Engineer: The target is a calcium-binding protein from Chromobacterium: AYWIEKVLFADGTEWKAQQMIYGQVLVGGNGNEVLSGGAGADTLRGGAGSDTYRFGRGDGVDLIQDSDGQQDVLEFDQGVNADQLWFRRQSNSLEVSVIGSADKVIVDNWFVGAANQLETIRAGDGKALAASQVQTLIDAMAGFNPPAAGQMSLPPDCQSVLQPVLAANWK

The starting nanobody is: QVQLQESGGGLVQAGGSLRLSCAASGSISGFLKITWYRQAPGKQREWVATMARTGSTVYASSVEGRFTLSRDNAKNTVYLQMNSLKPEDTAVYYCNLRTITDEYWGQGTQVTVSS

Predicted starting complex, target first:
């Protein structure tokens, strides 16, 4: 078994987990936190302040619950570039997948209202996507199936349609 | 604070093998994941391989089947076994360790693959 012995947040809040390889709920304080989940199905709540949620390969399926509407950022690890992310609506939530893998992050209730949206999504190549541009990517990608497991680049049939959309929206 | 030190790089002929080590100054049993990156001259740093805390591994398609991650928690060390090396694998290799709140980088080790 694996566990994290202690988590200390910027406002002095302390949280201890004993057996957390299969899922955790990580709750930030009122400061500007940087939160990462591990493997498993983690739930991340930054709380008040301007928070950064980190995600990338090997992180499994994580849920972000962010309701404060500050300047919150979803930041992908280096090597997870803008053209390696797949955007999809799942019920009222935003799903962002790393193509060819099972790694995805779900932003809870994104489509319920702007207060549940993260203001910026940053890819590992440094490009940023504003919340207002997310729907455009969802719409363009809805015309295609996501790349299959193990396919880590866009196939030619969707690349010619998607590449201009990515270039116009990721900055 | 954890410090990471890579070693095991060097000059090798194409088709050869090297084993890189990433030694941590503290326990790695509490990490979320460990990632190897590489950077060739004039190019952006690229992802090579990741080991999650569960032991699951994932590799970039350019190295799949040739590179293997492993770890030794008693020695606080992660290894990257690199087989069937190609000149395209020439780069500085960096070890990265992620915890819930922190990210640590090593200083890098040079791998040069000659034809």
């Amino acid at each position: 078994a694996y566990w994290i012995e202690k988590v200390l947040f910027a406002d002095g809040t302390e949280w201890k987990a004993q057996q957390m390889i299969y899922g955790q709920v990580l709750v930030g304080g009122n400061g500007n936190e940087v939160l990462s989940g591990g493997a498993g199905a983690d739930t991340l709540r930054g709380g008040a302040g301007s928070d950064t949620y980190r995600f990338g390969r090997g992180d499994g399926v994580d849920l972000i619950q962010d309701s404060d509407g500050q300047q919150d950022v979803l930041e992908f690890d280096q090597g997870v570039n803008a053209d390696q992310l797949w955007f999809r609506r799942q019920s009222n939530s935003l799903e962002v997948s790393v193509i060819g893998s099972a790694d995805k992050v779900i932003v809870d209730n994104w489509f319920v209202g702007a207060a549940n949206q993260l203001e910026t999504i940053r890819a590992g190549d440094g490009k940023a996507l504003a919340a207002s541009q997310v729907q455009t990517l969802i719409d363009a990608m809805a015309g295609f199936n996501p790349p299959a497991a193990g396919q880590m680049s866009l196939p030619p049939d969707c690349q010619s349609v998607l590449q201009p959309v990515l270039a116009a929206n990721w900055k | 604070q954890v410090q990471l030190q890579e070693s095991g790089g060097g000059l090798v002929q194409a088709g050869g093998s090297l084993r890189l080590s990433c030694a941590a100054s503290g326990s790695i049993s509490g990490f979320l994941k460990i990632t190897w990156y590489r950077q060739a001259p004039g190019k952006q740093r690229e992802w090579v391989a990741t080991m999650a805390r569960t032991g699951s591994t994932v590799y970039a398609s350019s190295v799949e089947g040739r590179f293997t991650l492993s770890r030794d928690n008693a020695k606080n060390t992660v290894y990257l076994q690199m087989n069937s090396l190609k000149p395209e694998d020439t780069a500085v290799y960096y070890c990265n360790l992620r915890t819930i709140t922190d990210e640590y980088w090593g200083q890098g080790t040079q791998v040069t693959v000659s034809s």

How does it sit?

Analyst: All structures and outcomes here are computed, not measured. Numbering each chain sequentially, binder Lys33 forms salt bridges with target Asp59 and Asp77, binder Arg98 with target Asp77, and binder Glu103 with target Arg54. Binder Leu32 rests against the target's Ser36–Gly38 loop.

Engineer: What about tyrosine in place of Phe31, proline in place of Ala52, serine in place of Thr101 and aspartate in place of Glu103?

Analyst: Phe31 has no lasting contact; the others meet target Gly58, Val7 (faintly) and Arg54, respectively. The predicted effect is positive, making this mutant the running best. Asp103 keeps the salt bridge, and in a shifted pose the binder's CDR3 loop gains backbone hydrogen bonds to target Arg54 and Ser36. The shorter acid may draw the loop closer, though no swap is isolated.

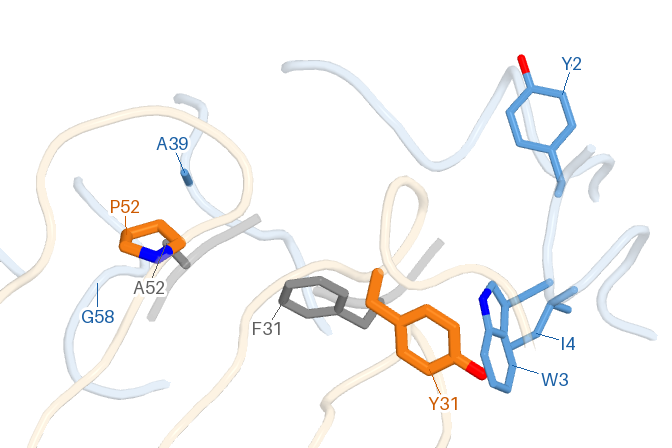
Proline in place of Ala52 and tyrosine in place of Phe31 (old gray, new orange), with target Trp3 and Gly58 (blue). In every panel, a dashed line is a polar contact in that particular model; the text goes by what most predictions agree on, which may be fewer bonds.

Engineer: From there, phenylalanine in place of Tyr31, alanine in place of Pro52, leucine in place of Arg98 and threonine in place of Ser101?

Analyst: Three are reversions; Arg98 pairs with target Asp77. This is expected to be a much weaker binder. Leu98 lies against target Arg54 but cannot form a salt bridge, probably part of the cost.

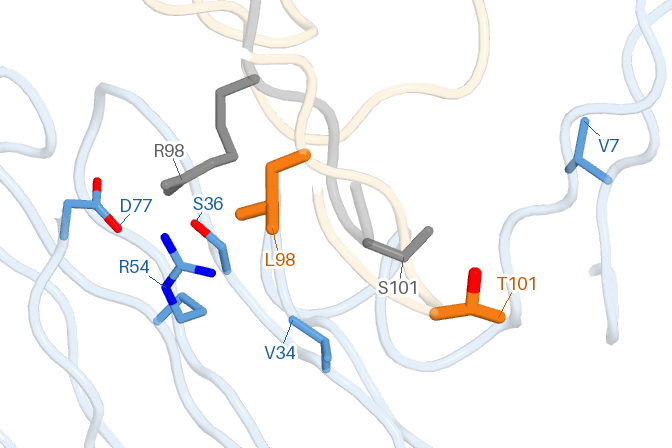
Leucine in place of Arg98 and threonine in place of Ser101, with target Arg54 and Asp77.

Engineer: Phenylalanine in place of Tyr31, arginine in place of Leu32, asparagine in place of Pro52 and histidine in place of Thr99?

Analyst: Leu32 and Pro52 cover target glycines, and Thr99's backbone bonds to target Arg54. The swaps are expected to hurt. Asn52 gains a hydrogen bond to target Gly58, but Arg32 only grazes the target and several CDR3 backbone bonds disappear, apparently outweighing it.

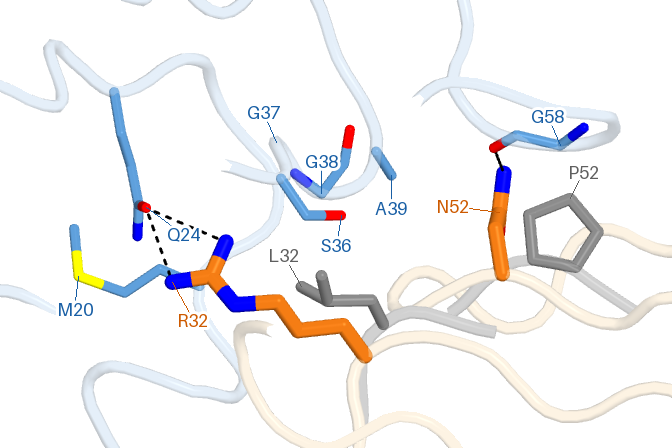
Arginine in place of Leu32 and asparagine in place of Pro52, with target Gly37 and Gly58.

Engineer: Phenylalanine in place of Tyr59 and lysine in place of Asp103?

Analyst: Tyr59 brushes target Met152; Asp103 pairs with target Arg54. The predicted effect is negative. Lys103 reaches target Glu75 but puts positive charge beside Arg54, which may explain why two backbone bonds to that arginine vanish.

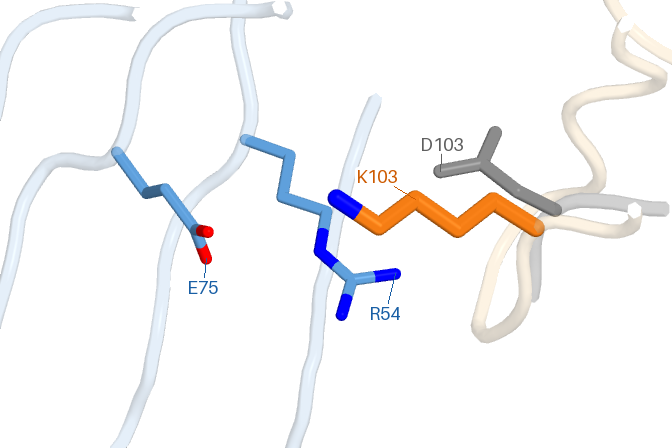
Lysine in place of Asp103, with target Arg54 and Glu75.

Engineer: Phenylalanine in place of both Gly26 and Ser27, tyrosine in place of Thr54 and leucine in place of Ile100?

Analyst: Only Ile100 is well engaged, touching target Leu26 and bonding through its backbone to target Ser36 and Arg54. A far weaker binder is expected. Leu100 makes only glancing contacts, and binder Leu32 loses its packing. Isoleucine's branching may shape CDR3, though the new aromatics could also matter.

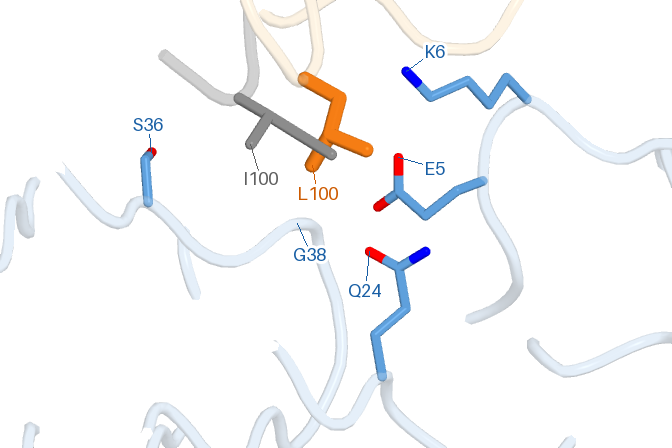
Leucine in place of Ile100, old binder overlaid on the new pose, with target Ser36.

Engineer: Histidine in place of Tyr31, asparagine in place of Leu32, tyrosine in place of Arg53 and aspartate in place of Ser101?

Analyst: Of these, only Leu32 sits firmly against the target. The predicted effect is strongly negative. His31 hydrogen-bonds to target Gln24, but the other three make no lasting contact. Asparagine may be too polar to replace leucine's packing.

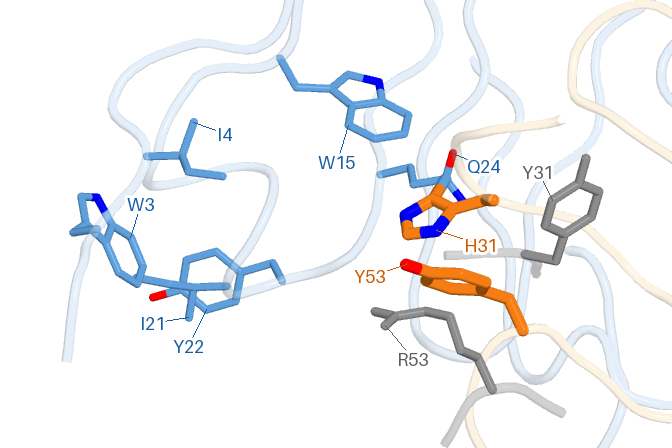
Histidine in place of Tyr31 and tyrosine in place of Arg53, with target Gln24.

Engineer: Just histidine in place of Tyr31 and leucine in place of Ser101?

Analyst: Tyr31 has no stable partner, and Ser101 skims target Val34 and Arg54. This pair is expected to hurt badly. His31 meets target Trp3, Leu101 loses contact, and binder Leu32 leaves its loop. Even lightly engaged positions seem to steer the pose.

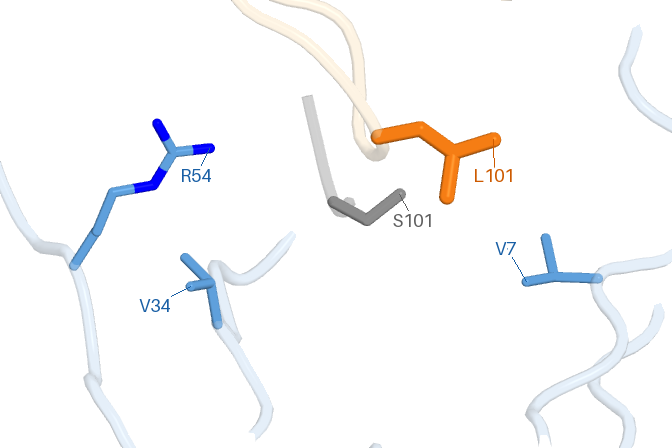
Leucine in place of Ser101, with target Val34 and Arg54.

Engineer: Methionine in place of Leu32 and glutamate in place of Asp102?

Analyst: Leu32 covers target Ser36–Gly38; Asp102's backbone bonds to target Arg54. The mutant is expected to be a weaker binder. Both replacements merely brush the target, suggesting that shape matters even when hydrophobicity and charge are preserved.

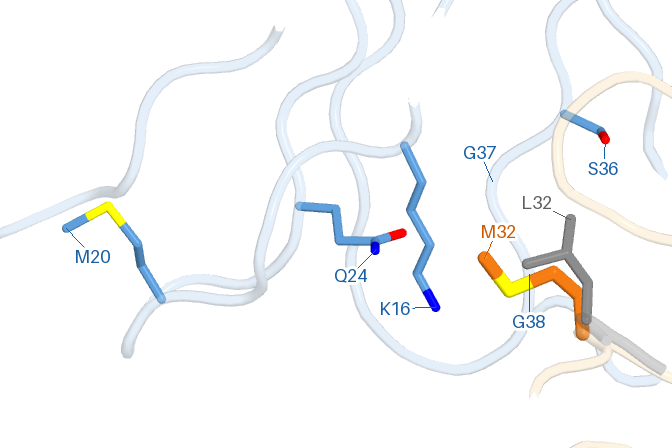
Methionine in place of Leu32, with target Ser36, Gly37 and Gly38.

Engineer: Phenylalanine in place of Gly26 and threonine in place of Ser101?

Analyst: Gly26 has no regular contact, and Ser101 only light ones. The predicted effect is sharply negative. Thr101 grazes target Val7, Phe26 stays unengaged, and two CDR3 backbone bonds go. Either swap might distort a loop; their own contacts don't explain the drop.

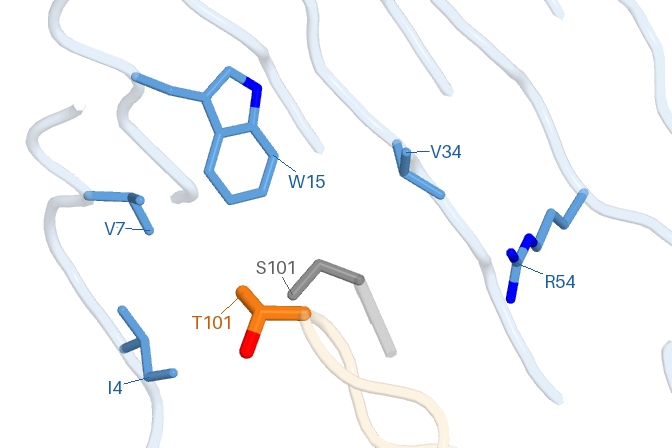
Threonine in place of Ser101, with target Val7, Val34 and Arg54.

Engineer: Phenylalanine in place of both Tyr31 and Leu32?

Analyst: Of the two, Leu32 makes the contact, on target Ser36–Gly38. This is expected to be a much weaker binder. Neither ring settles on the target, and CDR3 loses bonds to target Ser36 and Arg54. A ring at 32 may fit that loop poorly.

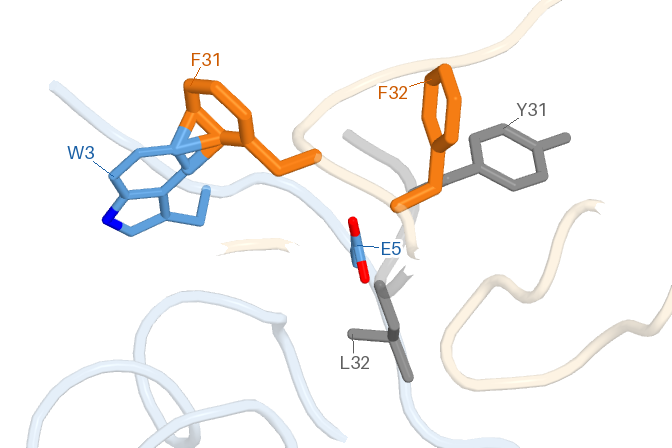
Phenylalanine in place of Tyr31 and Leu32, old binder overlaid on the new pose, with target Trp3 and Glu5.

Engineer: Isoleucine in place of Lys33 and tyrosine in place of Arg98?

Analyst: Both pair with target Asp77, and Lys33 also with target Asp59. The swaps are expected to hurt greatly. No reliable pose emerges, plausibly because those acids lose both positive partners.

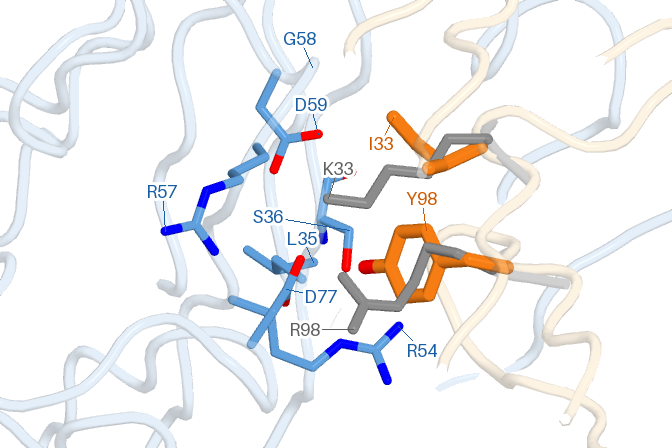
Isoleucine in place of Lys33 and tyrosine in place of Arg98, overlaid on the earlier pose, with target Asp59 and Asp77.

Engineer: Tyrosine in place of both Asp102 and Asp103?

Analyst: Both hold target Arg54, by backbone and salt bridge respectively. The predicted effect is strongly negative. Tyr103 leans on Arg54 and hydrogen-bonds to target Asp77, while Tyr102 disengages and binder Leu32 loses its packing. Neutral contacts seem a poor substitute for the charge pair.

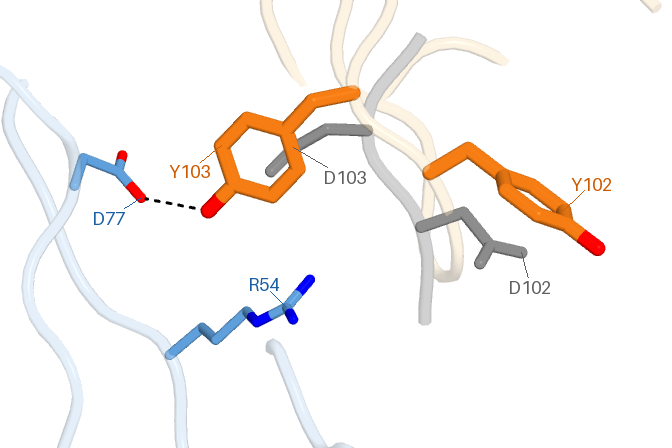
Tyrosine in place of Asp102 and Asp103, with target Arg54 and Asp77.

Engineer: Leucine in place of Val58 and glycine in place of Thr99?

Analyst: Val58 skims target Arg57 and Gly58; Thr99's backbone bonds to target Arg54. This mutant is expected to be a stronger binder and becomes the running best. Leu58 settles against Arg57, and Gly99 keeps the backbone bond, although binder Asp102 loses its own. Leucine's reach, glycine's flexibility or both may be responsible.

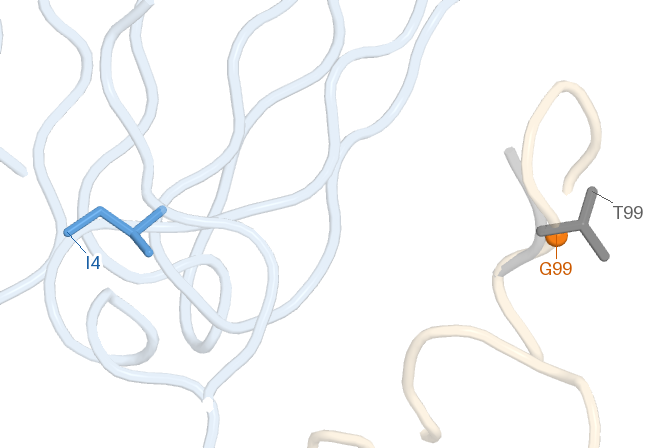
Glycine in place of Thr99, with target Ile4.

Engineer: On that design, valine in place of Thr54, tryptophan in place of Tyr59, leucine in place of Gly99 and threonine in place of Asp103?

Analyst: The first two brush the target; the others hold target Arg54. The predicted effect is negative. Thr103 offers Arg54 only a hydrogen bond, and binder positions 99 and 100 lose their backbone bonds to it, probably loosening CDR3.

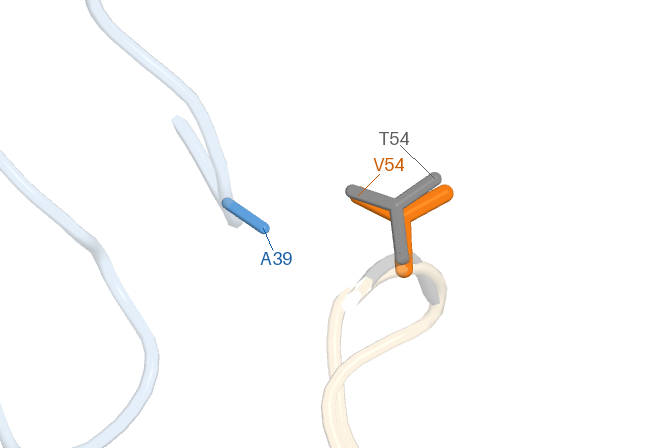
Valine in place of Thr54, with target Ala39.

Engineer: Glycine in place of Arg98, histidine in place of Gly99, serine in place of Ile100 and phenylalanine in place of Ser101?

Analyst: That stretch grips target Asp77 and Arg54. Replacing it is expected to hurt severely. His99 and Ser100 hydrogen-bond to target Asp59 and Gln78, respectively, but both CDR3 salt bridges disappear, likely the greater loss.

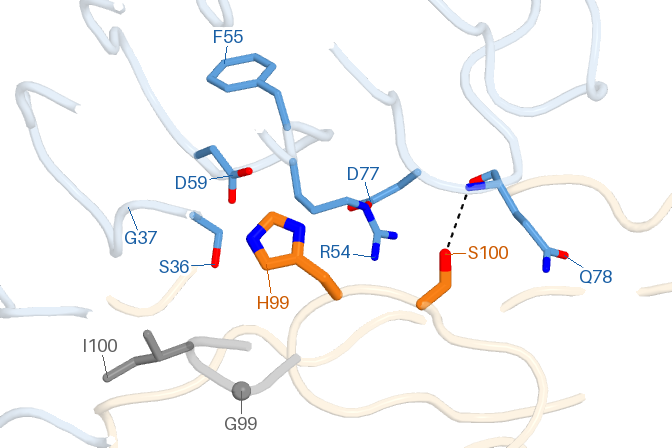
Histidine in place of Gly99 and serine in place of Ile100, old binder overlaid on the new pose, with target Asp59 and Gln78.

Engineer: Isoleucine in place of Leu32, leucine in place of Lys33, glutamate in place of Arg98 and leucine in place of Ile100?

Analyst: Lys33 and Arg98 pair with the target's aspartates, Leu32 covers its Ser36 and Gly38, and Ile100 bonds to its Arg54. A far weaker binder is expected. There is no dependable pose to inspect, but an acid facing target Asp77 would plausibly be repelled.

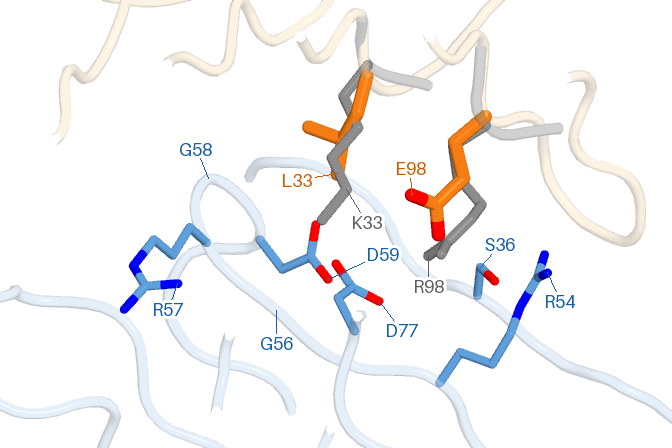
Leucine in place of Lys33 and glutamate in place of Arg98, overlaid on the earlier pose, with target Asp59 and Asp77.

Engineer: Which design is best overall?

Analyst: The one carrying Tyr31, Pro52, Leu58, Gly99, Ser101 and Asp103. It has a confidently modelled interface and is expected to be a much stronger binder than the start: QVQLQESGGGLVQAGGSLRLSCAASGSISGYLKITWYRQAPGKQREWVATMPRTGSTLYASSVEGRFTLSRDNAKNTVYLQMNSLKPEDTAVYYCNLRGISDDYWGQGTQVTVSS

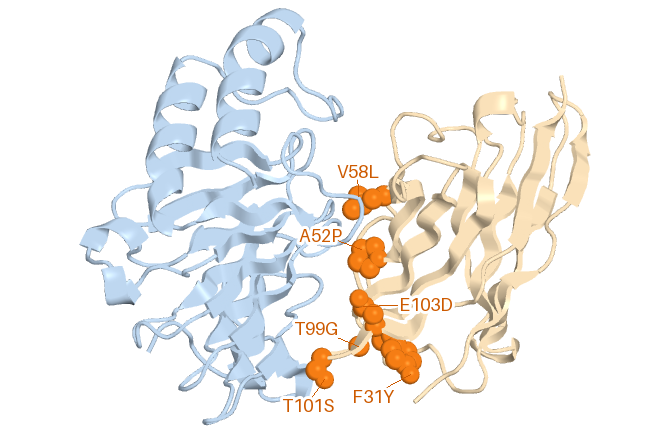
The final complex, target pale blue and binder pale orange, with changed side chains as orange spheres.

Engineer: What does this target want from a binder?

Analyst: The predictions favor matched charges: binder Lys33 and Arg98 facing the target's Asp59 and Asp77 patch, and an acid at binder 103 facing target Arg54. They favor leucine at binder 32 against the target's glycine loop, and a CDR3 with small residues around Ile100, offering its backbone to Arg54. Binder Trp47 and Leu58 lie against target Arg57, while binder Tyr37, Arg45 and Trp105 engage target Gln78.

Because the swaps come in groups, individual preferences remain inferences. The pattern argues against removing or reversing those charges, replacing Leu32 or Ile100 even conservatively, and adding bulk at binder 99 or 101.